# Designing a nanobody against archaeal translation initiation factor 1A

Target, translation initiation factor 1A from Archaea: MPKKKYKSHEVIEIKDVRVPIEGEVLGVVERMVGNDKLVVNCTDGKTRLARIRGKFKKKVWIRNGDIVLVAPWDFQDDRADIVWRYNEGEVKWLKSRGYLSGLNV

Starting nanobody, with each chain numbered sequentially: EVQLVESGGGLVQPGGSLRLSCVGSGRLSDDYINGWYRQAPGQEPEFLARILDSDNINYADSVKGRFTISRDLAKSTVYLQMDYLKPEDTAVYYCNARRYFSGEDAWGQGTQVTVSS

In silico complex, binder last:
Amino acid sequence: MPKKKYKSHEVIEIKDVRVPIEGEVLGVVERMVGNDKLVVNCTDGKTRLARIRGKFKKKVWIRNGDIVLVAPWDFQDDRADIVWRYNEGEVKWLKSRGYLSGLNV
Amino acid sequence: EVQLVESGGGLVQPGGSLRLSCVGSGRLSDDYINGWYRQAPGQEPEFLARILDSDNINYADSVKGRFTISRDLAKSTVYLQMDYLKPEDTAVYYCNARRYFSGEDAWGQGTQVTVSS
């Protein structure tokens, strides 16, 4: 969706950080459960058992304490797919914009 | 980055139906999360529907029961079936593709839907 505000030089950093859209929620990885599942504490106050889909396991490395973006399953809201992992710079950006409110990170 | 083109919009009477299509340049694999949004003049964009992988589908409350998202990955096409259309559904409809573990966030140019008698 094109944004209506387009002072492009003023929003370059915003465009570089993936932010949640409806149906996505941010969270912090509490612990790993096996190779492909993670307990994630989410900004909406819920804890979810999130998965890394098998085809992505070799492409991403996620550790305890990482900030992730998850997409909860429609039919089982306590489960989710992990769809993004944030680096340290992106986490700092998210914090400065208030996206991580409700997480103890 | 995949490029998306919407089609299927038009003028329809209240209570009518339309099916929107969104064709991706190159292959839309199940690496993509596909969605539909709309924007009426002077309003914020509104989320309508999202399809993750296979059968995980979310709808906005405003369209639940009336709209159906689906996709055919072999044809690189995402669909939005819209039934029981109301004048308030009048908007430009956009499809979206976001990719797992990628910064890719692609949008089409939109297709106009007008619901009026």

All structures and outcomes here are computed predictions rather than experimental measurements.

## CDR2 and CDR3 against the target's strands and loops

Q: Binder L52 in CDR2 rests on target A71. Binder F101 in CDR3 lies against target F56, V60, I82, V83 and W84, pairing backbones with V83. What do L52H and F101I do together?

A: The mutant comes out far behind the starting design in the prediction, and cannot be placed reliably on the target. Losing the aromatic ring or putting a polar group beside A71 could each spoil hydrophobic packing.

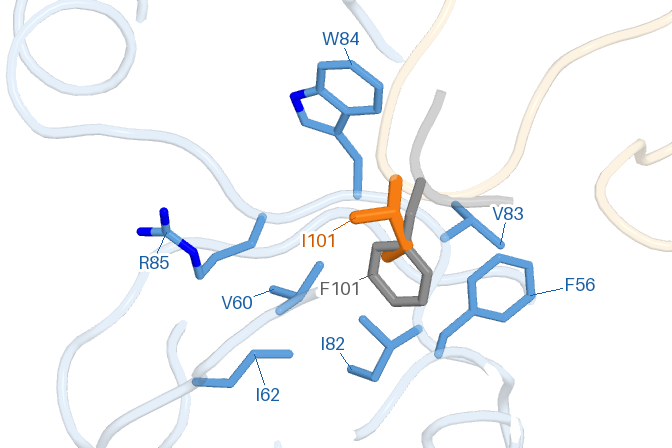
F101I among target F56, V60, V83 and W84, with the old side chain gray, the new one orange and target residues blue. Dashes in these pictures mark polar contacts in a single prediction; the text counts only contacts that most of the models share.

Q: Binder D55 has no stable partner, and G103 only grazes target W84. How do D55E and G103Q fare?

A: They are predicted to be helpful, and this mutant becomes the running best. Q103 lies against target W84 and hydrogen-bonds to the D16 backbone, while E55 just brushes target F75. Glutamine's reach may matter, but neither mutation is tested alone.

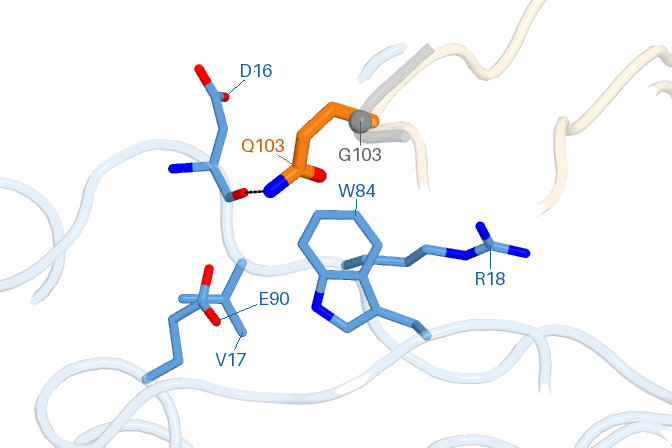
G103Q with target D16, R18 and W84.

Q: Binder D53 forms a salt bridge with target R51, close to the like-charged D81. The backbone of binder S102 hydrogen-bonds to target R18. What follows from D53S with S102T?

A: The pair is predicted to be harmful and is dropped. T102 keeps the backbone bond, but S53 scarcely reaches target R51 and R53. Binder D30 and Q103 also lose their links to target K55 and D16, so lost polar contacts may be the cause.

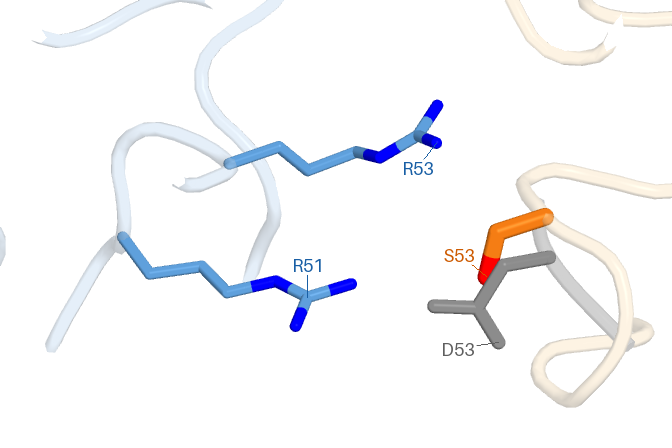
D53S with target R51 and R53.

Q: Binder N58 hydrogen-bonds to the target P72 backbone and leans on D74. What does N58L do?

A: It comes out ahead in the prediction and is kept. Leucine gives up those contacts, and its backbone bonds to target D74 instead. The loop may sit better this way, though the contacts offer no clear explanation.

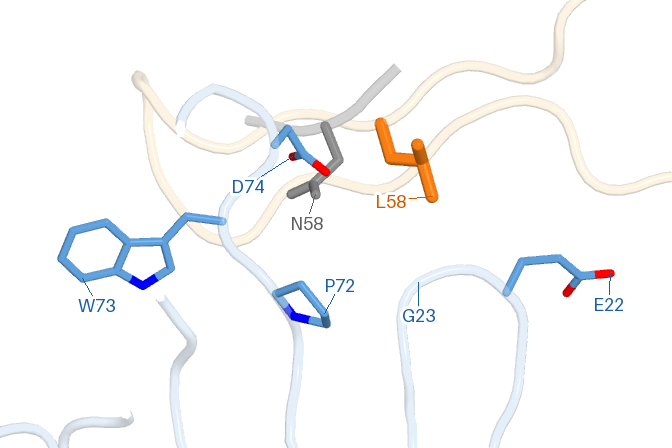
N58L with target E22, P72 and D74.

Q: Binder L58 and S102 bond through their backbones to target D74 and R18, respectively. Binder Y100 touches target R53, F56, D81 and V83, hydrogen-bonding to D81. What about L58F, Y100F and S102G together?

A: They are predicted to be very harmful and are discarded. F58 rests on D74 without the bond, F100 loses D81, and G102 keeps its bond to R18. Glycine may loosen CDR3, but the effects cannot be separated.

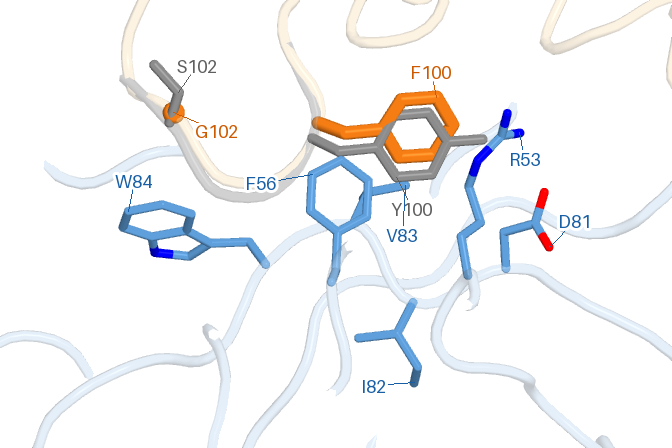
Y100F and S102G with target R53, F56, D81 and W84.

Q: Binder L52 sits on target A71, while binder D105 makes no lasting contact. How does the L52I, D105E mutant compare?

A: It falls far behind the running best in the prediction. I52 lies against target D81 instead, binder Y100 stops packing there, and E105 still has no partner. Other CDR2 contacts appear, so the size of the loss is hard to explain.

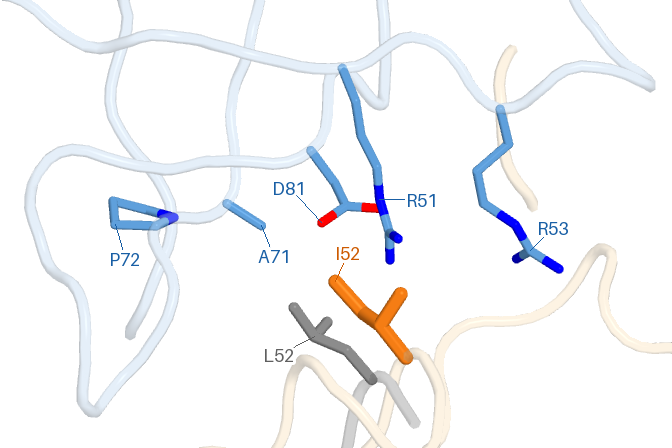
L52I with target R53, A71 and D81.

## Around target R51, R53 and D81

Q: Binder Y100 still spans target R53, F56, D81 and V83, with its hydrogen bond to D81. What does Y100I do?

A: It is predicted to be harmless, with no real gain, so tyrosine stays. I100 loses D81 but holds the other partners, while binder L52 and D53 gain contacts with target R53. In this design, the tyrosine's hydrogen bond appears dispensable.

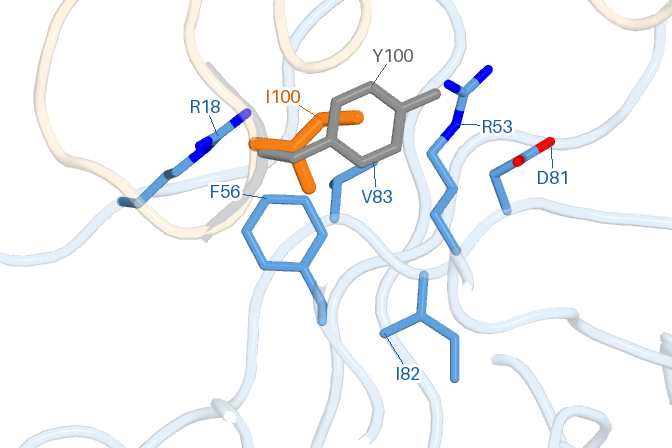
Y100I with target R53, F56, D81 and V83.

Q: Binder D30 in CDR1 forms salt bridges with target R53 and K55, and its backbone also bonds to R53. Binder D53 pairs with target R51. What happens with D30S and D53K?

A: The mutant comes out far behind in the prediction, with no dependable binding geometry. Removing acids and adding lysine beside this basic patch probably trades attraction for repulsion.

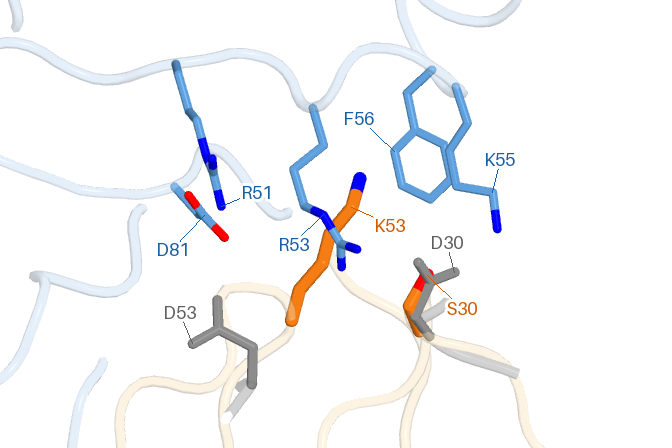
D30S and D53K, laid onto the earlier design's pose, with target R51, R53 and K55.

Q: Binder L52 touches target A71, and Y100 covers target R53, F56, D81 and V83. What if L52I and Y100I are combined?

A: The mutant comes out about level in the prediction and is not adopted. I52 meets D81 and bonds through its backbone to R53, while I100 retains F56 and V83. L52I is tolerated here, suggesting that its earlier setback involved D105E or a poor fit beside Y100.

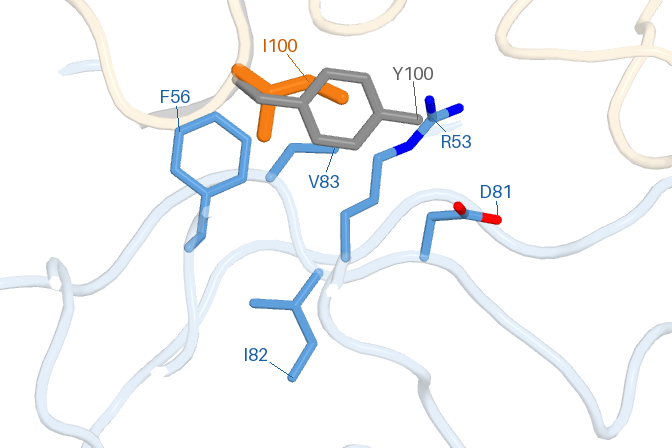
Y100I with target F56, D81 and V83.

Q: Binder D53 has its salt bridge with target R51. What does D53S do alone?

A: It is predicted to be helpful and joins the running best. S53 hardly reaches R51, but binder E55 gains packing against target W73, and binder N56 bonds to target D81 and the A71 backbone. Binder Y100 lets go of D81. A small neutral residue may let CDR2 settle near that acid. The earlier loss could reflect S102T, though that mutant also lacked L58.

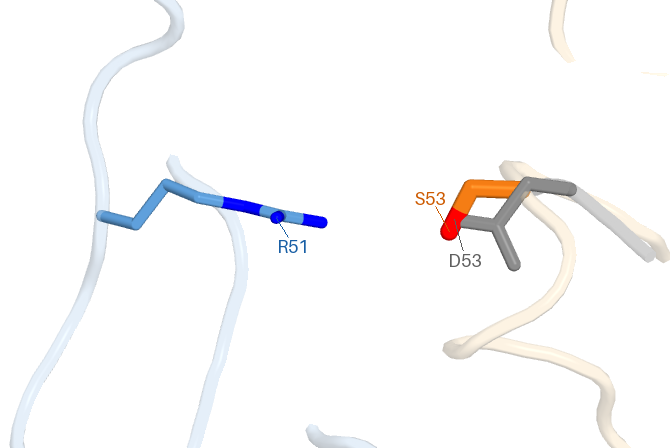
D53S with target R51.

## The hydrophobic patch and the W73–D74 loop

Q: Binder F101 nestles among target I52, F56, V60, I82, V83 and W84, pairing backbones with V83. How does F101W fare?

A: It is predicted to be very harmful, so phenylalanine stays. Tryptophan keeps most of the packing and reaches target R85, but loses I52 and the backbone bond to V83. The larger ring probably pushes the binder's backbone out of position.

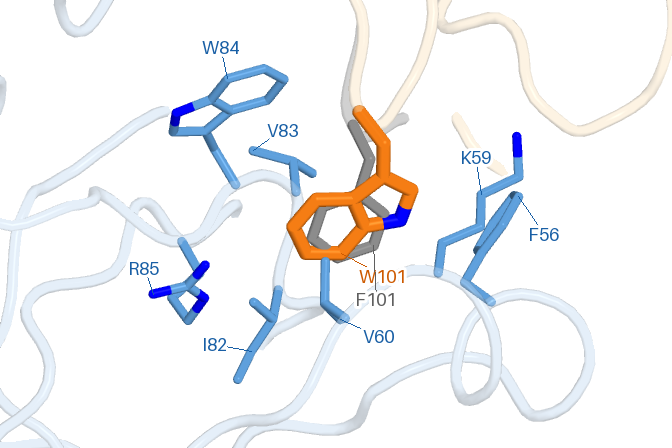
F101W with target F56, V60, V83, W84 and R85.

Q: Binder E55 forms a salt bridge with target R51, and both it and binder N56 touch target W73. N56 also bonds to target A71 and D81, while binder I57 grazes target D74. What do E55I, N56A and I57H do?

A: Together they come out ahead in the prediction and are carried forward. I55 lies against W73 and pairs backbones with D74, H57 bonds to D74 through both backbone and side chain, and A56 makes only light contact. Binder R50 also gains a salt bridge with target E22. A closer fit along the loop seems to outweigh the lost bonds, though no single mutation can be credited.

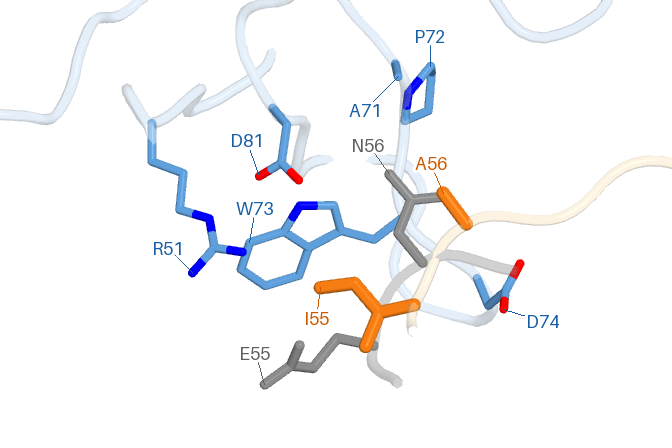
N56A and E55I with target R51, W73, D74 and D81.

Q: The backbone of binder S102 bonds to target R18. What does S102D do?

A: The mutant lands far behind the running best in the prediction. The bond survives, but binder D30 loses its salt bridge to target K55, binder R99 comes close to that like charge, and binder R98 loses its bond to target V19. Aspartate may disturb the interface indirectly, since its own contacts do not explain the result.

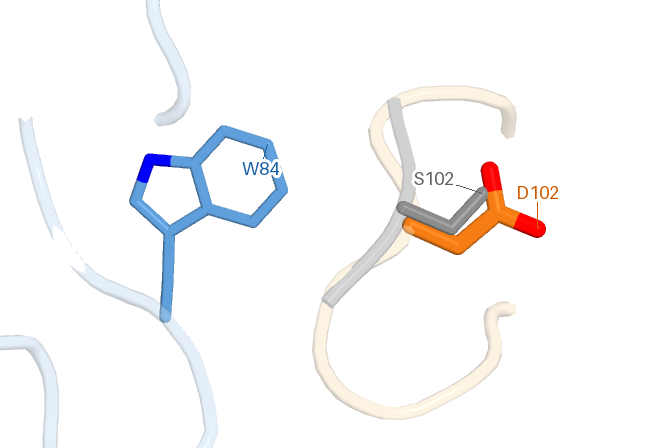
S102D with target W84.

Q: Binder I55 rests on target W73 and pairs backbones with D74. What is the effect of I55D?

A: It is predicted to be very harmful and is rejected. D55 finds no stable partner, and the nanobody shifts on the target. A short acid probably covers the tryptophan ring poorly and may be repelled by D74.

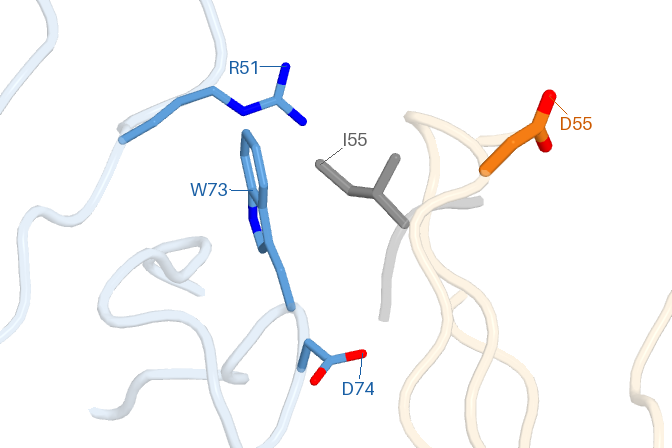
I55D with target R51, W73 and D74.

Q: Binder Y100 now touches target R53, F56, I82 and V83. How does Y100I fare in this setting?

A: It comes out behind in the prediction, so tyrosine remains. I100 misses I82, and the links from binder D30 and R98 to the target's R53 side chain and V19 backbone break. Since the same mutation was neutral earlier, the value of tyrosine seems to depend on how the surrounding loops sit.

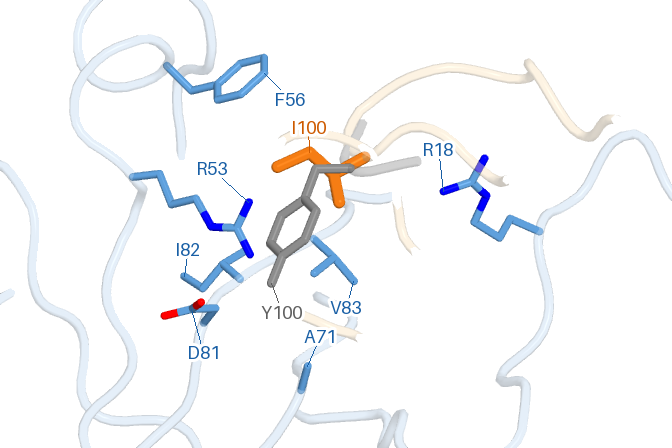
Y100I with target R53, F56, I82 and V83.

Q: Binder Y100 and F101 share target F56, I82 and V83, and the S102 backbone bonds to target R18. What do Y100F, F101L and S102N do together?

A: They are predicted to be very harmful and are not kept. No reliable complex emerges. Losing the F101 ring is a plausible cause, but its neighbours change too.

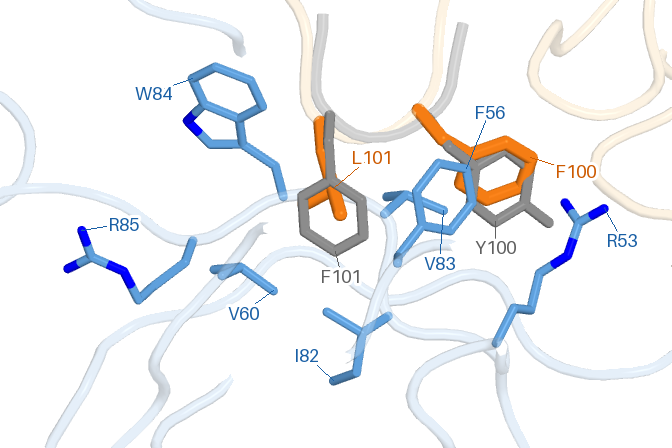
F101L and Y100F with target F56, V60, V83 and W84.

## The whole interface

The overall best carries D53S, D55I, N56A, I57H, N58L and G103Q. It comes out far ahead of the starting design in the prediction, with a confidently modelled interface.

Final nanobody: EVQLVESGGGLVQPGGSLRLSCVGSGRLSDDYINGWYRQAPGQEPEFLARILSSIAHLYADSVKGRFTISRDLAKSTVYLQMDYLKPEDTAVYYCNARRYFSQEDAWGQGTQVTVSS

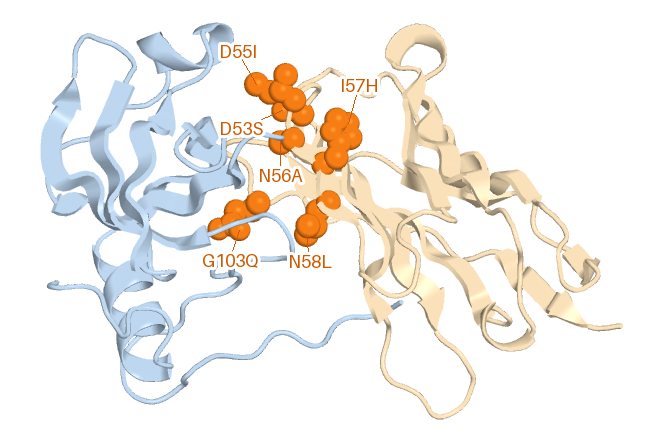
The final complex, with the target pale blue, the binder pale orange and side chains that differ from the start as orange spheres.

In CDR3, the predictions favor phenylalanine at 101, sized to fit the target's hydrophobic patch while pairing backbones with V83. Beside it they favor tyrosine at 100, with isoleucine tolerated only in some settings, and serine at 102. Glutamine at 103, gained alongside another mutation, reaches target W84 and D16.

In CDR2, they favor a small neutral residue at 53, leucine at 58, and the combination of hydrophobic I55, small A56 and hydrogen-bonding H57 along target W73 and D74. The favored design also retains binder L52 against target A71, acidic D30 facing target R53 and K55, and basic R50 facing target E22.

The predictions argue against tryptophan at binder position 101 and aspartate at 55 or 102. On the evidence of combined mutations only, they also disfavor aliphatic residues at 101 and a more positive binder surface opposite target R51, R53 and K55.